# Mutations in a minibinder against the ribosomal processing protease Prp

The binder covers a helical stretch of Prp, the ribosomal processing cysteine protease of Bacillota, along with neighbouring loops. This surface is rich in alanine and glycine and is bordered by larger aliphatic and aromatic side chains. The binder, an 86-residue miniprotein, meets it with its second, third and fourth helices.

Target sequence: MIKVQIKRNNKYITQIKIKGHAQFGEYGKDLVCAGVSAVATGICNTLAKKGFLEEKKCAIILKNGNIMIDVYENDEVMQVILETLVISLESFTEDYHQYIKITYEEE

Starting design: GLSRESLEEFRRRVLPSPGGRAFVARVLGTDDDDDDDGDDDEERFRRAFDEFLEFVIENLESDTPLGRLARLVALLMIIPFLLFYA

A model of the two together, with the target as the first chain:
Amino acid sequence: MIKVQIKRNNKYITQIKIKGHAQFGEYGKDLVCAGVSAVATGICNTLAKKGFLEEKKCAIILKNGNIMIDVYENDEVMQVILETLVISLESFTEDYHQYIKITYEEE
Amino acid sequence: GLSRESLEEFRRRVLPSPGGRAFVARVLGTDDDDDDDGDDDEERFRRAFDEFLEFVIENLESDTPLGRLARLVALLMIIPFLLFYA
Repeated sequence: MIKVQIKRNNKYITQIKIKGHAQFGEYGKDLVCAGVSAVATGICNTLAKKGFLEEKKCAIILKNGNIMIDVYENDEVMQVILETLVISLESFTEDYHQYIKITYEEE
Repeated sequence: GLSRESLEEFRRRVLPSPGGRAFVARVLGTDDDDDDDGDDDEERFRRAFDEFLEFVIENLESDTPLGRLARLVALLMIIPFLLFYA
């Protein structure tokens, strides 16, 4: 099962964690991991291209089975990008809820 | 659209493309940044890629959630590949 944890402070996203291990060849679990990986990689590349990593406004871990985005300094464009990731992940839960779980935490 | 022929053409285009292989490997979860066993990594990638493509082919007309997801993941691979790596 893929586990997503989303932390917010006063409605702003401060952290997104995506944990799940996929071995391709297992039904359901692997395909949801593949879809999540494709979306998350695109979002992380967008954050990097916008300069948020170089400016040290956020940090990214993008490893097999472990994706983490930490926000150190908020930015309105960054939040739109992060909300796009959250909305995409929520869309996966509509049809694939047995494979992905999202939890929300208020700081 | 997705078909056996288009999926086989996608395979033929990805395999000789280093950027395309890296992208597909990340989507399928077969990349490993910390291990230094390149020959085994390439064989794992090819096996995983072939298994995925066969599963999509078997489910081209499936109405199950799993079949629809397989086709979606294939599109999430093919479209960016054609735009950025082909």

All structures are computed, and every effect comes from comparing modelled interfaces, with nothing measured. Mutations always refer to the binder, and each trial modifies the running best, initially the starting design.

## Trial 1: L76K/L83E

Both positions lie in the binder's helix 4, where L76 rests against target A38 and L83 has no consistent partner. The predicted effect of L76K/L83E on binding is strongly detrimental. The variant cannot be placed reliably on the target. Lysine probably suits the nonpolar A38 poorly, although this trial cannot separate the two new charges.

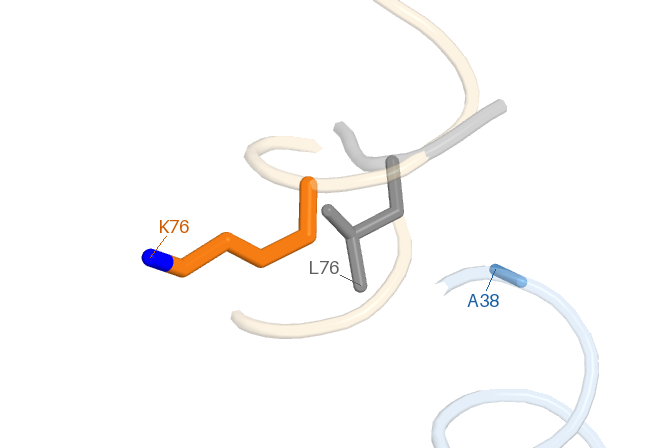
L76K near A38, with the variant laid onto the earlier design's pose; in close-ups the old side chain is gray, the new one orange and target residues blue. Dashes in these pictures mark polar contacts in a single prediction; the discussion ignores those that don't recur across predictions.

## Trial 2: L76K

Here the leucine facing target A38 is replaced alone. Swapped into the running best, L76K is predicted to impair binding. The binding mode is again uncertain, plausibly because a lysine here would shed water without finding a countercharge. The milder loss suggests that L83E added to the damage in trial 1.

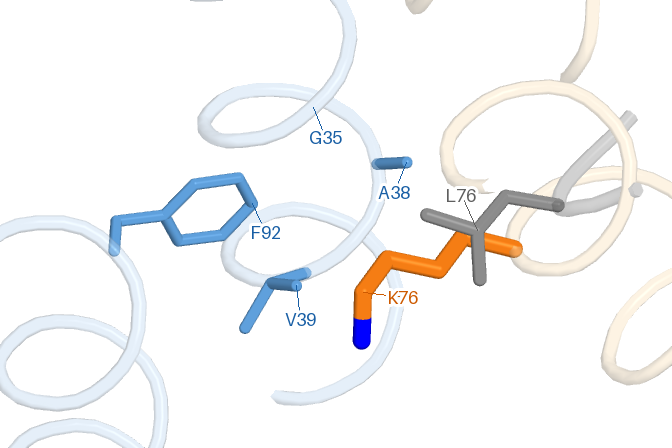
L76K with target G35, A38, V39 and F92.

## Trial 3: L72M/L76K

The same change opposite target A38 is combined with one at L72, a helix 4 residue with no lasting target contact. For L72M/L76K, we would expect weaker binding than for the running best. No dependable pose emerges, and methionine does not appear to offset the lysine.

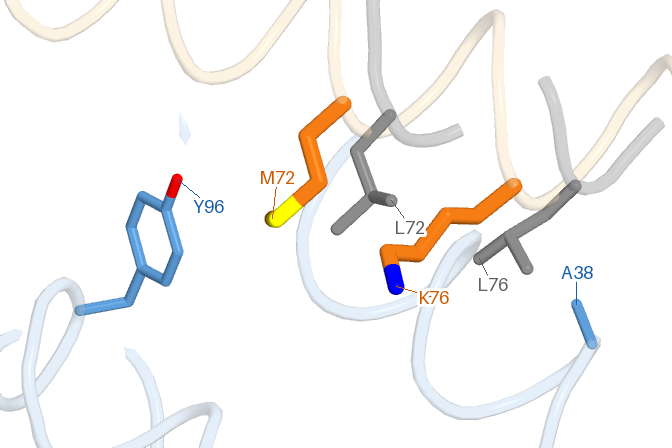
L76K and L72M near target A38 and Y96, with the variant laid onto the earlier design's pose.

## Trial 4: L69A

L69, also in helix 4, nestles among target L31, V32 and Y96. For L69A, the predicted affinity declines. The variant has no well-defined placement, and alanine is presumably too short to fill this hydrophobic patch. The starting design remains the running best.

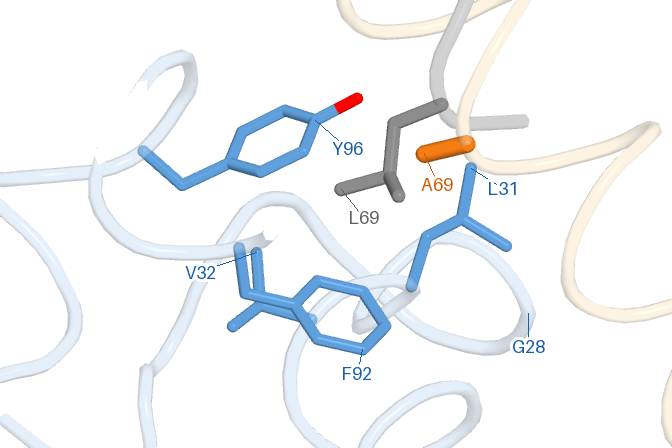
L69A with target G28, L31, V32, F92 and Y96.

## Trial 5: L72M/P80Q

Neither L72 nor P80, both in helix 4, touches the target consistently. In the model, the L72M/P80Q variant binds more tightly than the running best, and both mutations are carried forward.

M72 reaches target F92, while Q80 lies against G42 and hydrogen-bonds to the backbone of A38 and G42. Binder L66 loses contact with target Y27. Flexible methionine suits an aromatic face, glutamine can reach backbone left accessible by small residues, and removing proline may steady the helix. The gain cannot be assigned to either mutation alone.

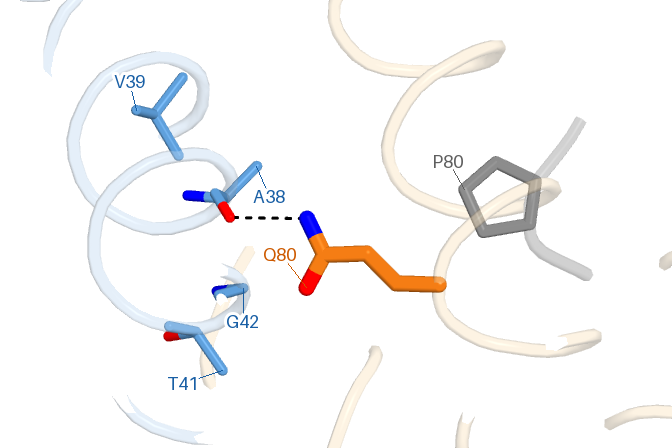
P80Q with target A38, V39, T41 and G42.

## Trial 6: L69T/Q80A

L69 contacts target L31, V32 and Y96, and Q80 bonds to the backbone of A38 and G42. Computed against the running best, L69T/Q80A is strongly negative for binding. T69 keeps L31 and Y96 and hydrogen-bonds to the latter, but loses V32, while A80 makes no stable contact. The new bond seemingly cannot repay the combined losses.

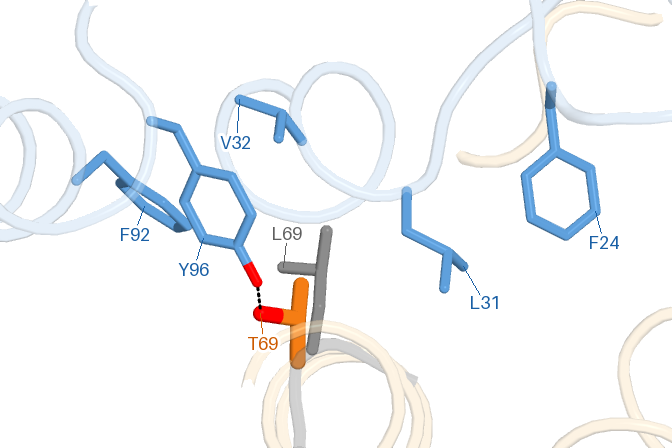
L69T with target F24, L31, V32, F92 and Y96.

## Trial 7: L76Y/F84Y

L76 faces target A38, and F84, near the end of helix 4, leans on N45 and K49. The modelled effect of L76Y/F84Y on binding is highly unfavorable.

Y76 touches A38 and V39, and Y84 keeps K49 while trading N45 for a hydrogen bond to T46. Binder F55 and L69 gain target Y27 and F92, respectively, but Q80 loses its bonds to the target backbone. A bulky ring at 76 may displace the helix, though neither tyrosine is tested alone.

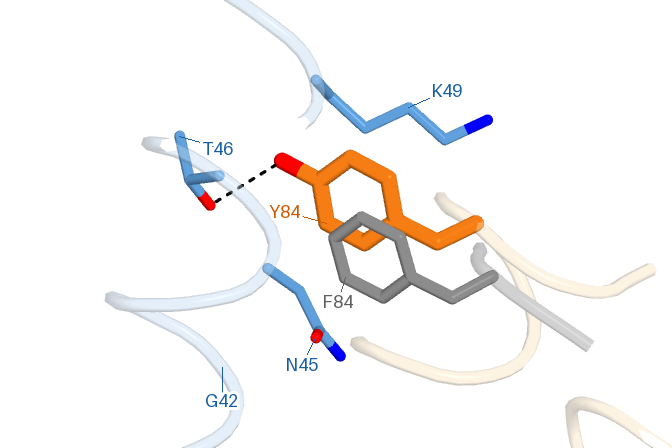
F84Y with target G42, N45, T46 and K49.

## Trial 8: L76V

This mutation shortens the side chain over target A38 while keeping it nonpolar. Introduced into the running best, L76V is predicted to weaken binding. V76 still touches A38 and binder L69 gains target F92, yet Q80 again loses its hydrogen bonds. Leucine's particular shape may set the spacing that Q80, one turn away, requires.

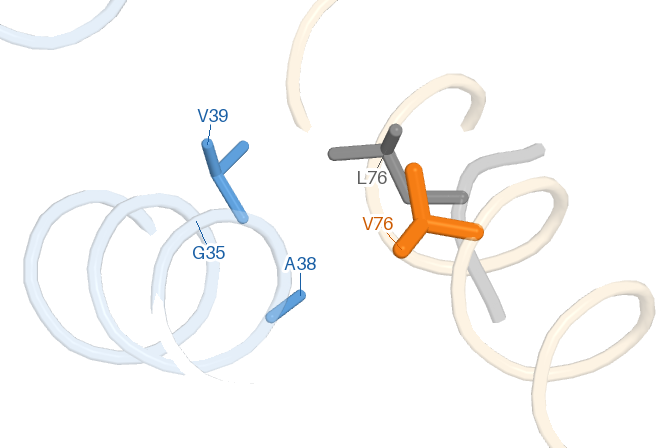
L76V with target G35, A38 and V39.

## Trial 9: L69A/Q80M

These mutations replace the leucine against target L31, V32 and Y96 and the glutamine bonded to A38 and G42. We would expect L69A/Q80M to bind more weakly than the running best.

A69 retains L31 and Y96, with its backbone bonding to Y96, but falls short of V32. M80 covers G42 without hydrogen bonds, and binder L76 picks up target V39. Either mutation could contribute, and L69A was already unfavorable alone.

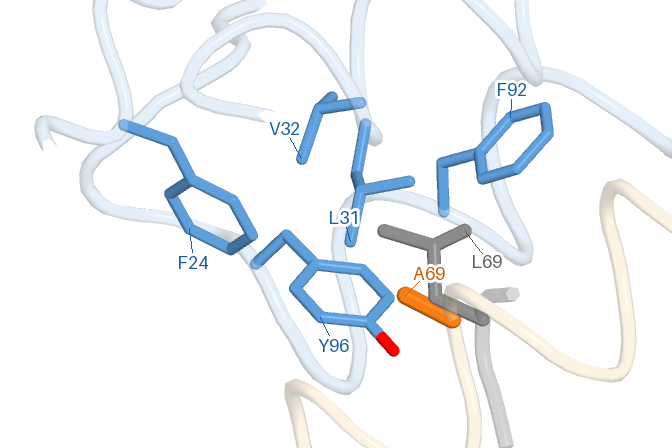
L69A with target F24, L31, V32, F92 and Y96.

## Trial 10: L66D

L66, near the start of helix 4, touches target F24 and L31 in the running best. For L66D, the predicted affinity improves, and the mutation is kept.

D66 stays against L31 and hydrogen-bonds to Y96 through both side chain and backbone. Elsewhere, binder L28 forms a backbone-to-backbone bond with target F24, binder F52 shifts from L31 to F24, and binder P65 meets D95. A carboxylate is a good acceptor for a tyrosine hydroxyl, and this peripheral position probably lets it remain partly hydrated.

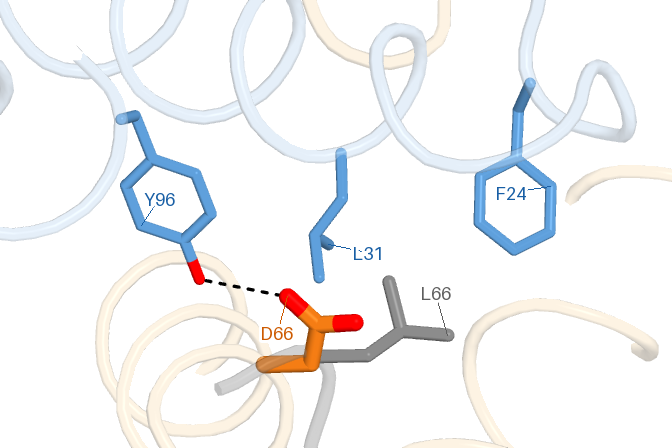
L66D with target F24, L31 and Y96.

## Trial 11: E51R/V73I

E51, in helix 3, only grazes target F24, and V73, in helix 4, touches A34. The modelled complex with E51R/V73I is tighter than that with the running best, so both mutations are retained.

R51 lies against F24, and I73 spans L31, A34 and G35, while binder F84 leaves target K49. Arginine pairs well with aromatic rings, and isoleucine's extra carbon may fill space above the glycine. Their separate contributions are unknown.

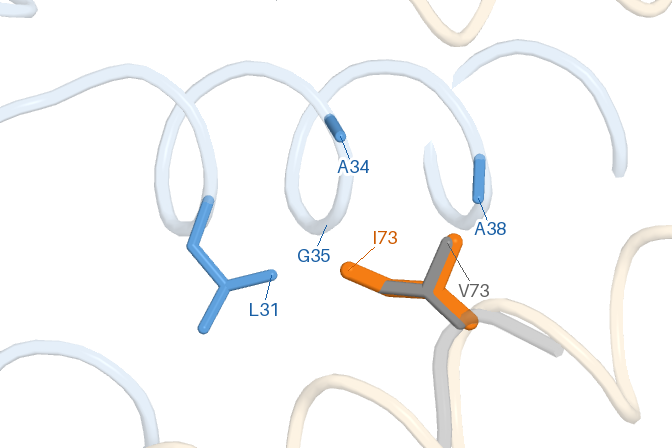
V73I with target L31, A34, G35 and A38.

## Trial 12: Q80Y

Q80 covers target G42 and bonds to the backbone there and at A38. Compared with the running best, Q80Y is computed to be negative for binding.

Y80 keeps the G42 contact but neither bond. Binder R26 gains contact with target T41 and a bond to the L62 backbone, and binder F84 regains K49, without making up the difference. This single mutation suggests that glutamine's amide is worth more here than bulk.

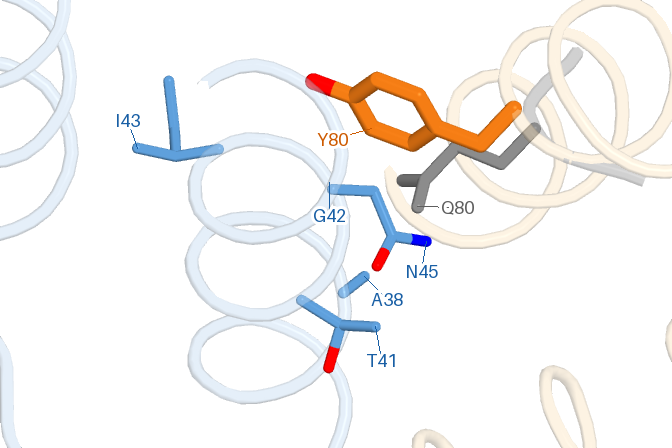
Q80Y with target A38, T41, G42, I43 and N45.

## Trial 13: L69I

In the running best, L69 sits among target L31, V32, F92 and Y96. The predicted effect of L69I on binding is detrimental. I69 loses V32 and keeps the rest, while binder L76 and F84 gain target V39 and K49, respectively. Isoleucine matches leucine in size but branches closer to the backbone, so shape appears to matter.

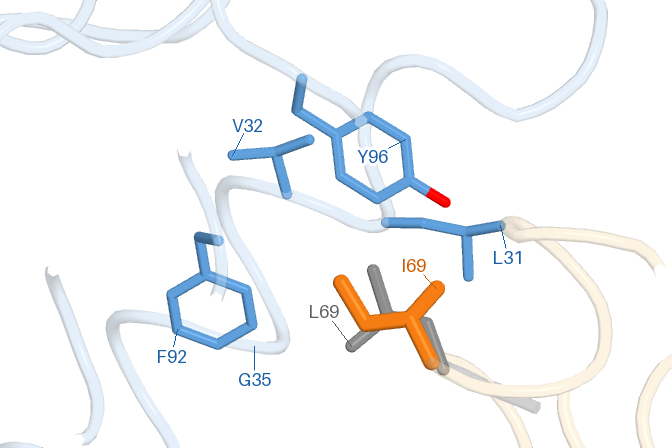
L69I with target L31, V32, G35, F92 and Y96.

## Trial 14: L69Y

The same leucine, against target L31, V32, F92 and Y96, now becomes aromatic. Placed in the running best, L69Y is predicted to impair binding severely. Y69 keeps all these partners and adds G35, so the contacts alone do not explain the result. Crowding or a buried hydroxyl may be responsible.

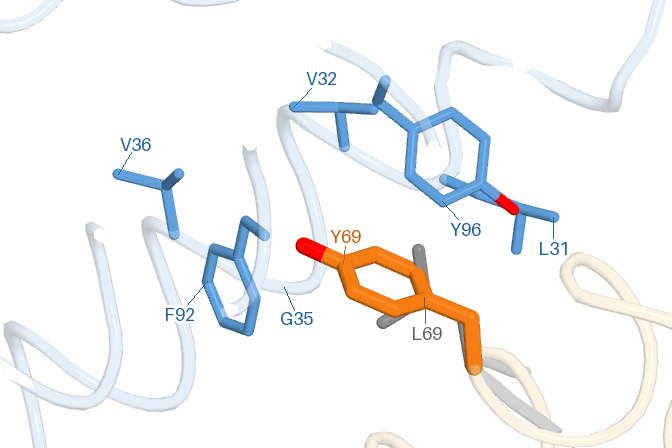
L69Y with target L31, V32, G35, V36, F92 and Y96.

## Trial 15: R26F/I73E

R26, in helix 2, hydrogen-bonds through its backbone to target S37, and I73 covers L31, A34 and G35. For R26F/I73E, we would expect far weaker binding than for the running best. The model finds no reliable arrangement. Burying glutamate on a nonpolar surface is a likely cost, but R26F may share the responsibility.

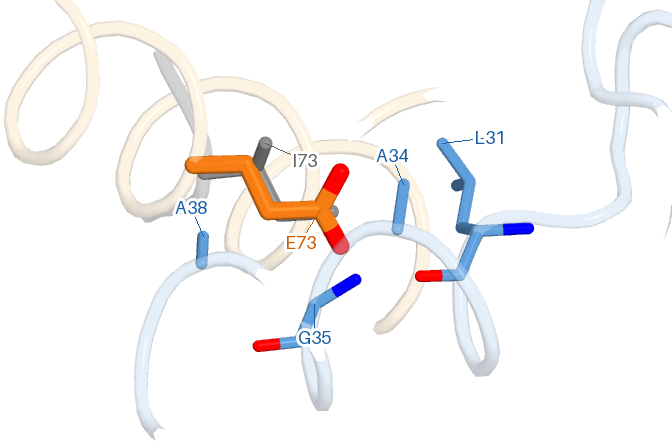
I73E with target L31, A34, G35 and A38.

## Trial 16: R26V/F52T

R26 supplies the backbone bond to target S37, and F52, in helix 3, rests against F24. For R26V/F52T, the predicted affinity falls sharply. The variant's placement is uncertain. Threonine removes an aromatic contact, and both new residues are β-branched and may destabilize their helices, so the cause remains unresolved.

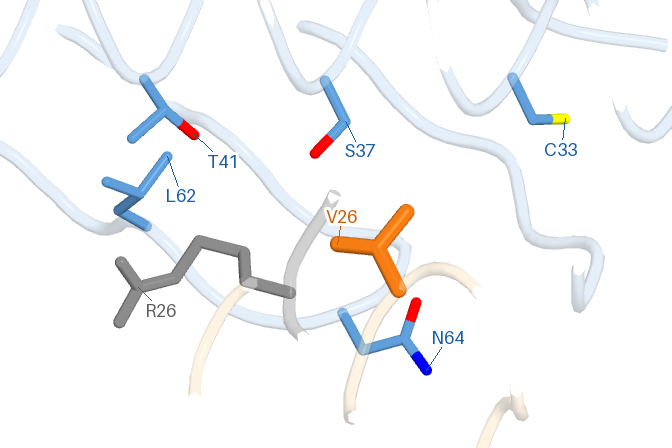
R26V near target C33, S37, T41, L62 and N64, with the variant laid onto the earlier design's pose.

## The final design

The best design overall comes from trial 11 and carries E51R/L66D/L72M/V73I/P80Q. It is predicted to bind far better than the starting design, with a confidently modelled interface.

Final design: GLSRESLEEFRRRVLPSPGGRAFVARVLGTDDDDDDDGDDDEERFRRAFDRFLEFVIENLESDTPDGRLARMIALLMIIQFLLFYA

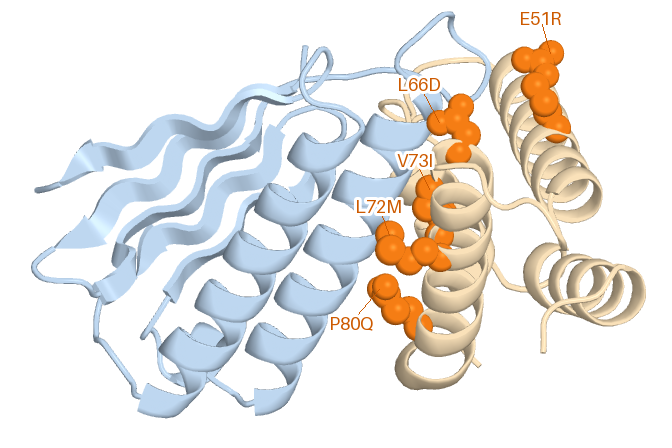
The whole final complex, with the target pale blue, the binder pale orange and side chains that differ from the start as orange spheres.

## What the target wants from a binder

The predictions favor a helix 4 with closely fitted nonpolar side chains. Leucine is preferred at 69, against target L31, V32, F92 and Y96, and at 76, over A38. Isoleucine at 73, above G35, and methionine at 72, beside F92, also fit, although each arrived with another mutation.

Polar residues are favored on either side of this core: aspartate at 66 for target Y96, and glutamine at 80 for the backbone of A38 and G42. Binder L28, R51, F52 and F55 gather around target F24, while R26 bonds to S37, and F84 and Y85 meet N45. Support for these outer positions comes only from paired mutations or modelled contacts.

The predictions argue against charge at 76 and probably 73, against changing the size or branching of L69 and L76, and against giving up Q80's hydrogen bonds. Added contacts do not by themselves signal a better fit.